Designing a Nanobody Against RelE, Question by Question

The starting design is a 118-residue nanobody modelled against the bacterial translation repressor RelE, where it lies across a helix, the loop that follows, and the end of a nearby strand.

Target sequence: MIVIWTPEAEQDRADIWDYIAADNPGAAVRMDKLFSDAAAGLAAHPKMGRAGKIAGTCELIPHQSYRLVYEIDRETVWVLTLVHTARQWP

Starting nanobody: EVQLVESGGGLVQPGRSLTLSCAASGFDVDLAFMGWYRQAPGKQRELVAAIAGQNIDYADSVKGRFTISRDNAKNSIYLQMNSLRPEDTALYYCARYEDVGDNPHPVWGQGTQVTVSS

Residues are numbered sequentially along each chain, without an antibody numbering scheme. All structures and effects on binding described here come from computation, and none has been measured.

At the centre, the binder's F33, Y37, L47 and Y97 surround target H45. On one side, CDR2 hydrogen-bonds to the target backbone through Q54 and N55. On the other, CDR3 residues R96, E98 and D99 meet the polar helix surface formed by target K33, S36 and D37. Every mutation below is in the binder.

Problem: In CDR2, A52 only grazes target M48, L60 and I61. In CDR3, Y97 rests against target G41, A44 and H45 and hydrogen-bonds to the histidine. What does A52L+Y97F do?

Solution: The pair is expected to help, and this candidate becomes the current lead. L52 fits against target A38, L60 and P62, while F97 keeps contact with H45 without the hydrogen bond. Leucine plausibly fills a hydrophobic space that alanine leaves open, though neither mutation is tested alone.

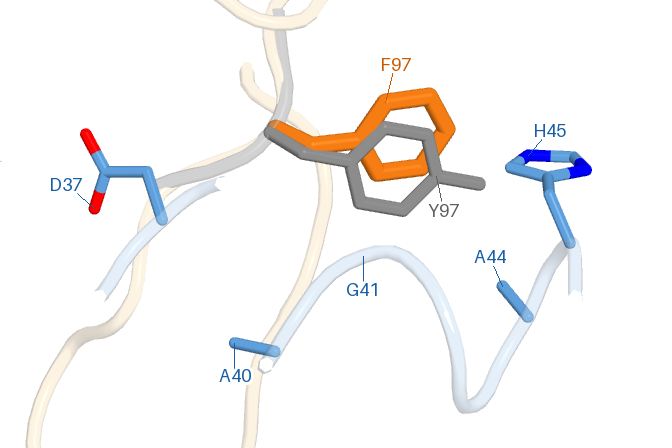
Y97F near target D37, A40, G41, A44 and H45, with the old side chain gray, the new one orange and target residues blue. The close-ups each come from a single predicted structure, whose polar contacts are dashed; some don't hold up in repeat predictions, and the text doesn't count them.

Problem: Binder G53 brushes target I61 and P62, and F97 leans on target H45. How does G53N+F97D compare with the current lead?

Solution: It is expected to hurt badly and is dropped. N53 bonds to the backbone of target I61 and contacts P62 and H63, but binder Q54 and N55 lose hydrogen bonds to the target backbone. The added side chain may disturb how CDR2 sits.

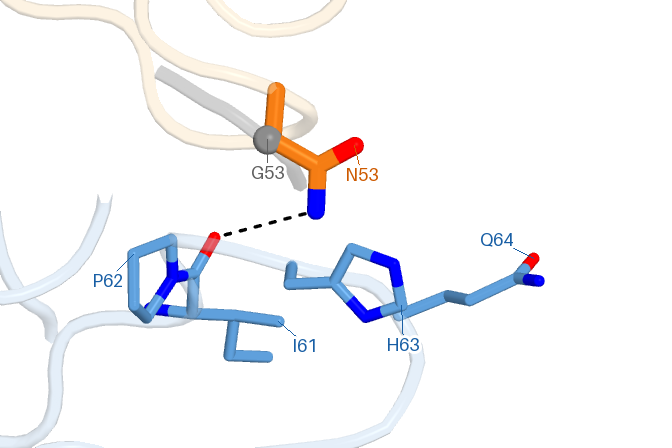
G53N beside target I61, P62, H63 and Q64.

Problem: Binder N55 hydrogen-bonds to the backbone of target M48, E59 and I61 and lies against M48 and L60. What happens when N55Q lengthens it by one carbon?

Solution: The mutation is expected to hurt, so N55 stays. Q55 still bonds to target E59 and I61 but loses M48, and binder Q54 loses its hold on I61. The shorter amide seems better spaced for this stretch of backbone.

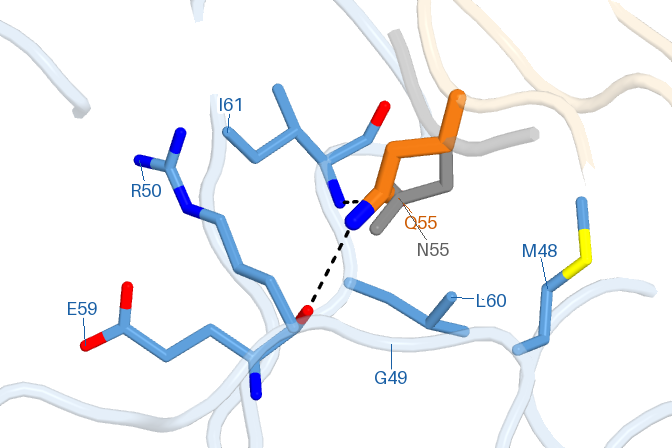
N55Q among target M48, E59, L60 and I61.

Problem: In CDR1, L31 now only skims target L34 and H63, while N103 in CDR3 has no lasting contact. What follows from L31Y+N103T?

Solution: This candidate is expected to help, and both mutations join the current lead. Y31 lies against target R30, L34 and H63 and hydrogen-bonds to H63, and binder D28 gains a salt bridge to R30. T103 just reaches target A40, and binder P104 settles against A43. A ring with a polar tip seems suited to the mixed surface around Y31, but either mutation could contribute.

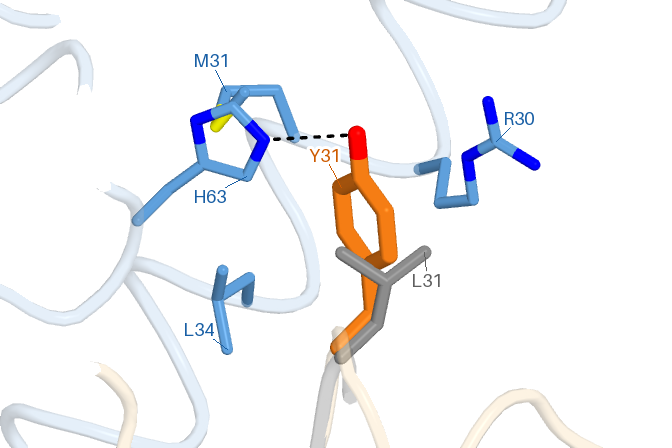
L31Y with target R30, M31, L34 and H63.

Problem: In this new lead, binder N55 still links the backbone of target M48, E59 and I61. How does N55Q fare here?

Solution: It is expected to hurt severely and is discarded. Glutamine again loses target M48. CDR1 also loosens: D28 and Y31 let go of target R30, and Y31 loses its bond to H63. A poor fit in CDR2 may therefore shift the neighbouring loop.

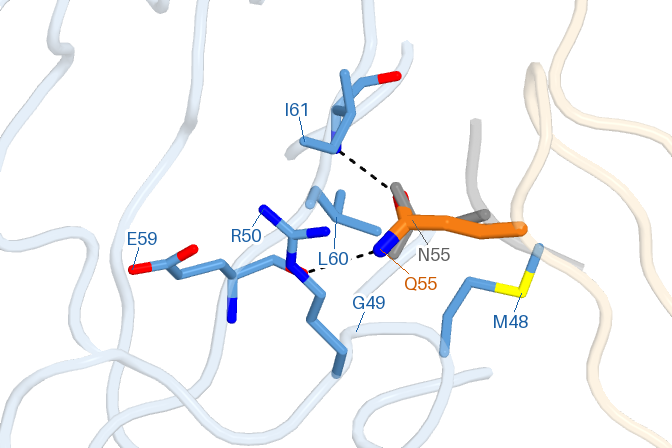
N55Q near target M48, G49, E59 and I61.

Problem: Binder G53 lightly touches target I61 and P62, and F97 now only grazes target D37 and H45. What does G53N+F97D do in this setting?

Solution: The pair is expected to hurt, and the current lead stands. N53 again bonds to the backbone of target I61, D97 hardly meets H45, and the same CDR1 contacts disappear. The new bond apparently fails to repay those losses.

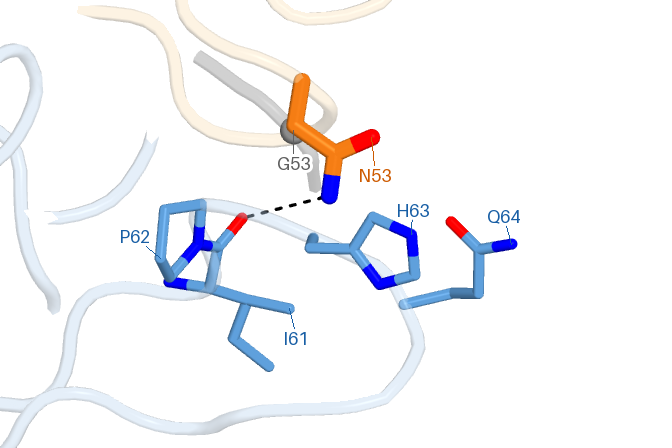
G53N and target residues I61 through Q64.

Problem: With binder F97 at the edge of target D37 and H45, what does F97D do alone?

Solution: It is expected to make little difference and is not kept. D97 skims the same residues, although binder Y37 no longer rests against target H45. The ring at 97 thus appears dispensable here, which points to G53N, alone or in combination, as the trouble in the previous candidate.

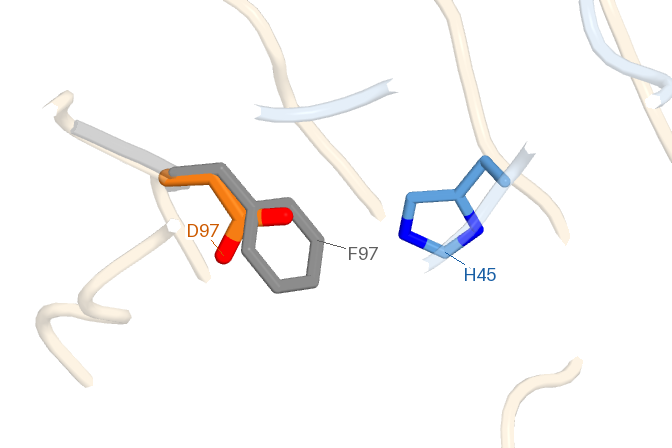
F97D beside target H45.

Problem: Binder G53 sits by target I61 and P62, and N55 bonds to the nearby target backbone. What comes of enlarging both with G53N+N55Q?

Solution: Together they are expected to hurt, and neither is retained. Both new amides bond to the backbone of target I61, but Q55 misses M48. Binder Y31 gains a bond to target Q64 while losing its bond to H63, and CDR1 releases R30. The bulkier CDR2 may seat the binder differently.

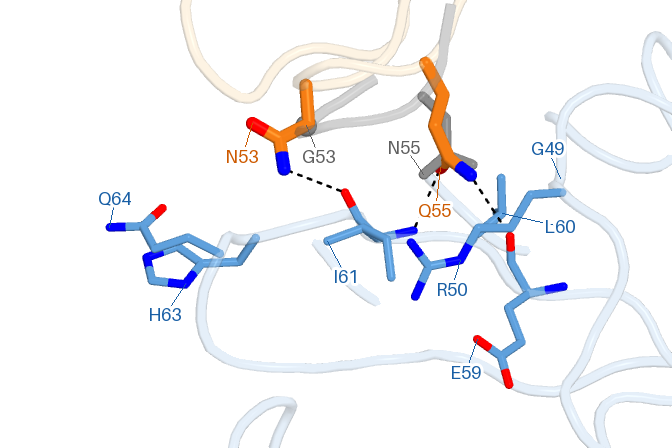
G53N+N55Q with target E59, L60, I61, H63 and Q64.

Problem: Binder I56 brushes target M48. Binder R96 forms a salt bridge with target D37 but sits near the like charge of K33. What is the effect of I56V+R96Y?

Solution: This candidate is expected to hurt greatly and is set aside. V56 behaves much like isoleucine, whereas Y96 scarcely reaches target D37, and CDR1 loosens again. Losing the salt bridge is a plausible cause, though the mutations are not tested separately.

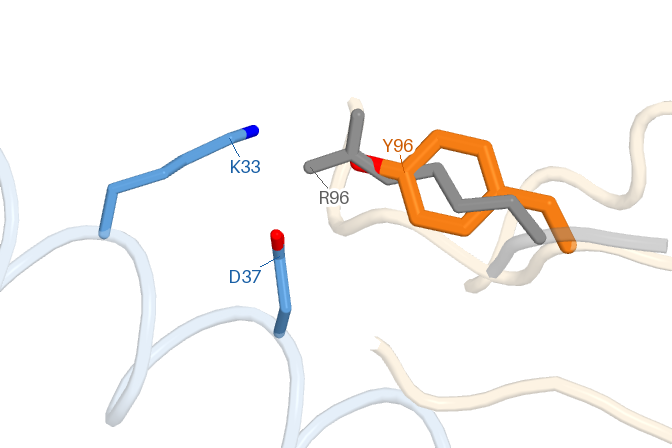
R96Y near target K33 and D37.

Problem: In CDR1, D30 makes faint contact with target P62, as A32 does with target L34. How does D30M+A32M perform?

Solution: The methionines are expected to hurt, leaving the current lead unchanged. M30 finds no steady partner, M32 only grazes target D37, and CDR1 loses its contacts with target R30 and its bond to H63. The extra hydrophobic bulk seems to have no pocket to fill.

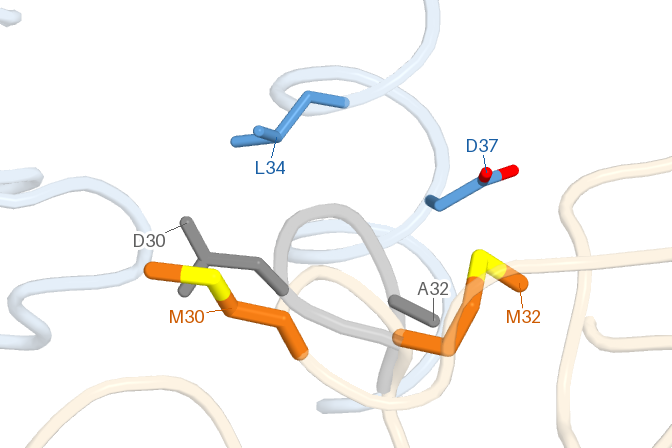
D30M+A32M with target L34 and D37.

Problem: Binder D57 skims target K47 and M48, and E98 forms a salt bridge with target K33. Where does D57E+E98M leave the design?

Solution: It is expected neither to help nor to hurt, and is not adopted. E57 rests against target M48, while M98 gives up the salt bridge and binder R96 is no longer close to K33. Gains and losses may cancel, or that salt bridge may be worth little.

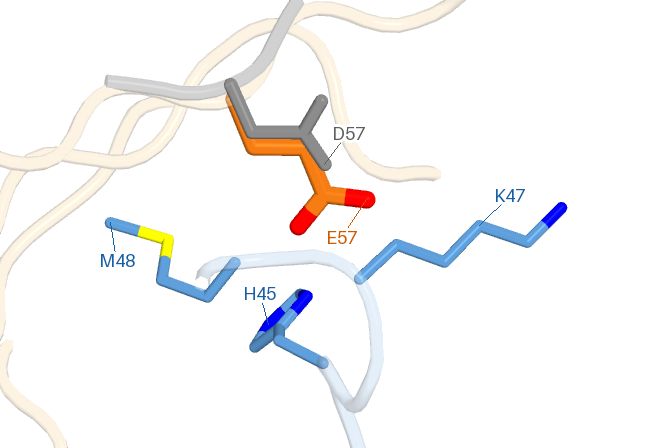
D57E beside target H45, K47 and M48.

Problem: Binder D30 lies at the margin of target P62, and N55 bridges target M48, E59 and I61. What if D30E+N55Q extends each by a carbon?

Solution: The change is expected to hurt a great deal and is rejected. E30 has no stable contact, Q55 loses target M48, and CDR1 slips from R30. This resembles N55Q alone, so there is little evidence of a separate effect from D30E.

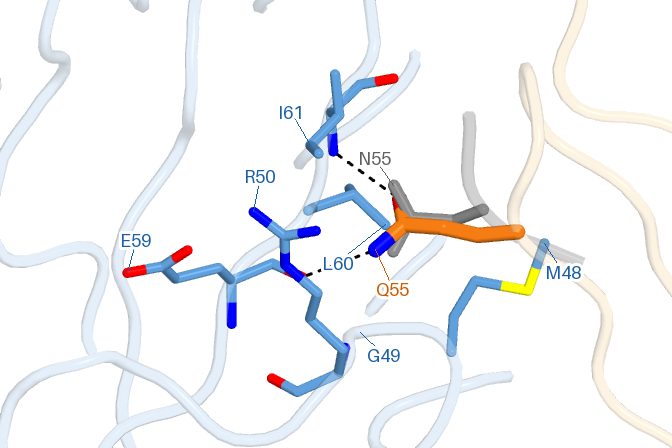
N55Q alongside target M48, R50, E59 and I61.

Problem: Binder D28 pairs with target R30. Binder D99 contacts target S36 and A40, hydrogen-bonding to S36 and, through its backbone, to D37. What does D28Y+D99T bring?

Solution: It is expected to hurt sharply, so both aspartates stay. T99 bonds to target K33, S36 and D37, and binder D102 gains a salt bridge to target R13. However, Y28 has no steady contact, binder Y31 loses part of its grip, and binder Q54 loses its backbone bond to target I61. These losses presumably outweigh the new polar contacts.

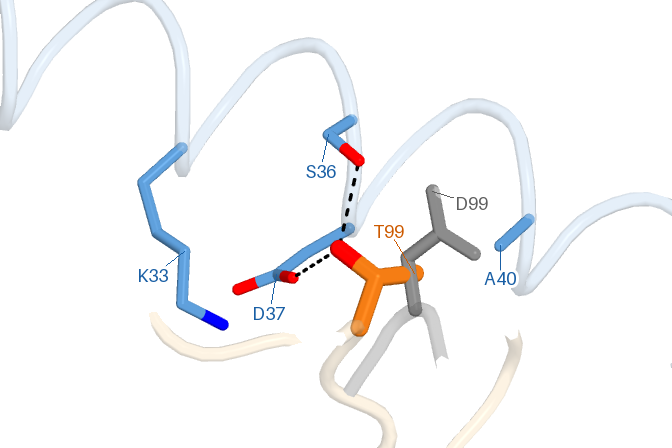
D99T with target K33, S36, D37 and A40.

Problem: Binder A50 sits against target M48. What happens when A50S adds a hydroxyl?

Solution: This mutation is expected to hurt severely and is not carried forward. The complex cannot be modelled with confidence, so no contacts are available to explain the result. One possibility is that a polar group is costly to bury against methionine.

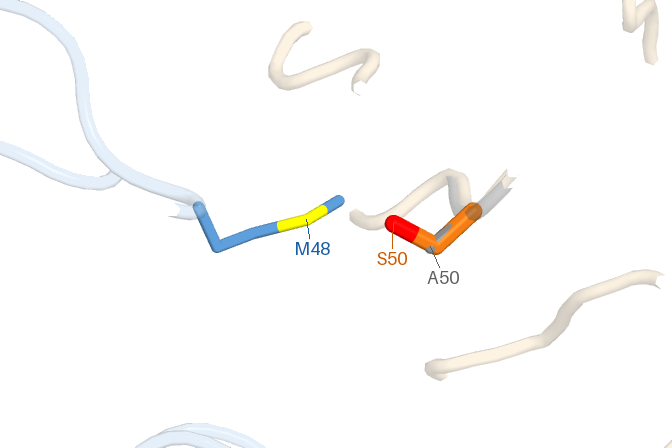
A50S near target M48, with the variant laid onto the earlier design's pose.

Problem: Binder A32 grazes target L34, while F33 covers target A38, G41, H45 and M48. How does A32G+F33R fare?

Solution: The pair is expected to hurt badly and is dropped. Of the ring's partners, R33 keeps only target H45, and binder Y31 comes away from target H63. A charged side chain probably suits this largely nonpolar patch poorly, and glycine may also make the loop less rigid.

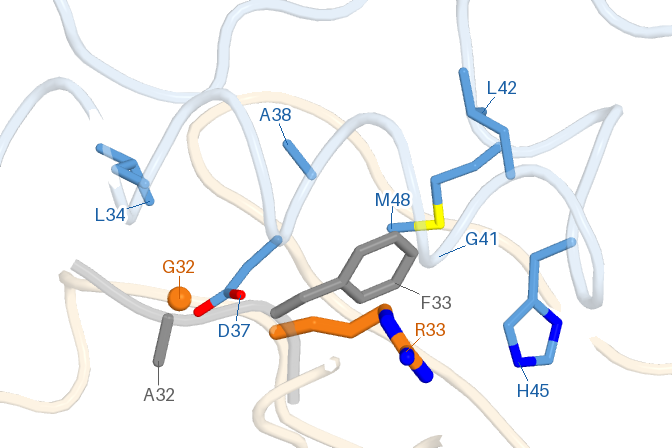
A32G+F33R with target L34, A38, G41, H45 and M48.

Problem: Binder F97 makes only glancing contact with target D37 and H45. What does F97M do?

Solution: Methionine is expected to help, and this candidate becomes the current lead. M97 lightly touches target D37, G41 and H45, and binder P104 gains contact with target A44. A flexible, nonpolar side chain may let CDR3 settle against the helix, though such modest contact changes explain the gain only partly.

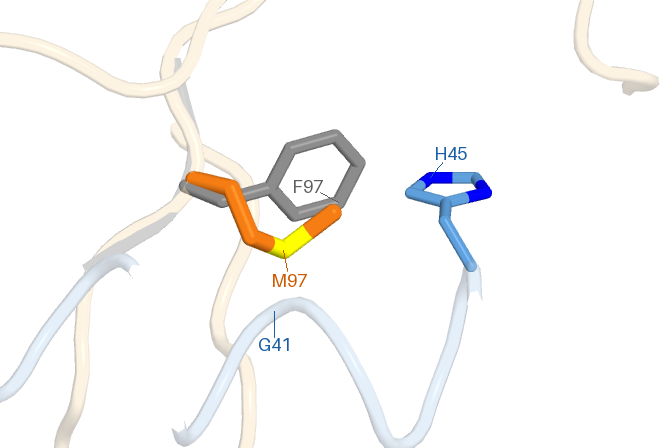
F97M beside target G41 and H45.

Problem: Binder Q54 rests on target I61 and uses its backbone to bond to R50 and I61, next to the network formed by binder N55. What results from Q54E+N55Q?

Solution: The mutations are expected to hurt, and the current lead holds. E54 retains only faint contact with target I61, and Q55 once more loses M48. Weaker backbone pairing is the likely reason, but the glutamate's share is unclear.

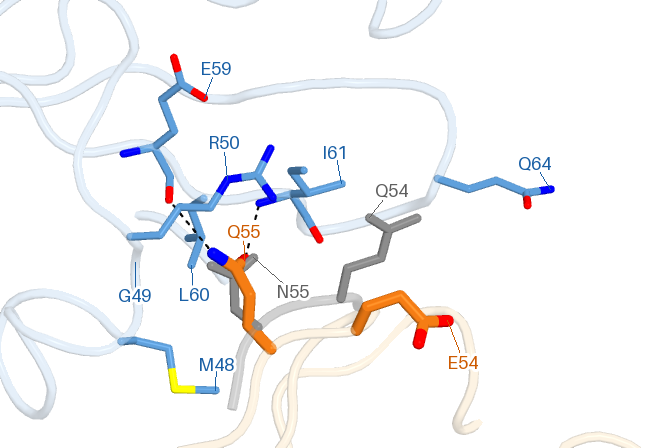
Q54E+N55Q among target M48, R50, E59, L60 and I61.

Problem: Binder Y31 spans target R30, L34 and H63 and bonds to H63, while A32 brushes L34. What is the effect of Y31N+A32R?

Solution: This candidate is expected to hurt greatly and is not kept. R32 gains a salt bridge to target D37, and N31 still contacts L34 and H63, but the bond to H63 and CDR1's hold on target R30 vanish. Asparagine may lack the necessary reach, or arginine may displace the loop.

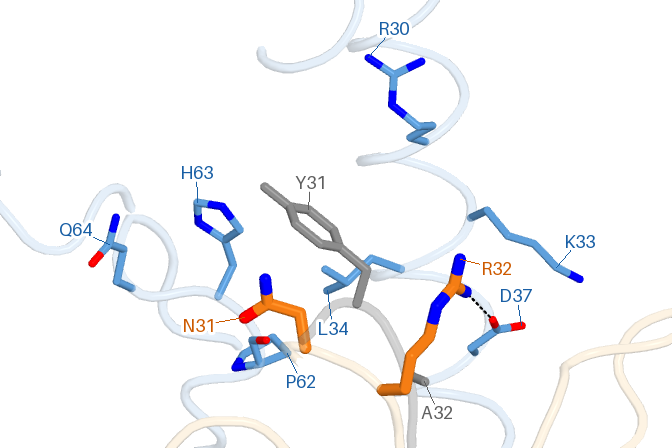
Y31N+A32R with target R30, L34, D37 and H63.

The best design overall carries L31Y+A52L+Y97M+N103T, with position 97 reached by way of phenylalanine. Together these mutations are expected to help greatly relative to the start, and the interface is modelled with confidence.

Final nanobody: EVQLVESGGGLVQPGRSLTLSCAASGFDVDYAFMGWYRQAPGKQRELVAAILGQNIDYADSVKGRFTISRDNAKNSIYLQMNSLRPEDTALYYCARMEDVGDTPHPVWGQGTQVTVSS

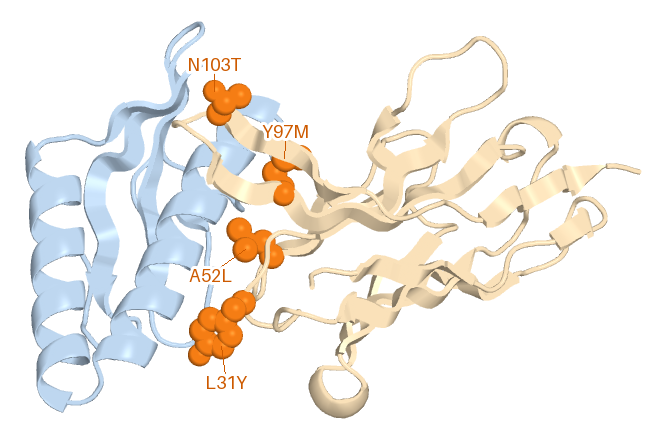
The whole final complex, with the target pale blue, the binder pale orange and the side chains that differ from the start as orange spheres.

Against this face of RelE, the predictions favor a largely nonpolar centre: binder F33, Y37 and L47 around target H45, alanine at 50 against target M48, and leucine at 52 reaching target A38, L60 and P62. At binder position 97, methionine is preferred to phenylalanine or aspartate. In CDR2, they favor keeping G53, Q54 and especially N55, whose short amide links separate stretches of target backbone.

Around that centre, the predictions favor tyrosine at binder position 31 and aspartate at 28 to hold target H63 and R30, with binder D99 and P104 along the helix. They also lean toward keeping binder R96, although its salt bridge is not evident in the final model, while D57 and E98 look more tolerant. They argue against glutamine at 55, serine at 50 and, on the weaker evidence of paired mutations, a charge at 33 or added bulk at 32 and 53. A new hydrogen bond or salt bridge is unlikely to improve predicted binding if it costs CDR1 its grip or CDR2 its backbone pairing.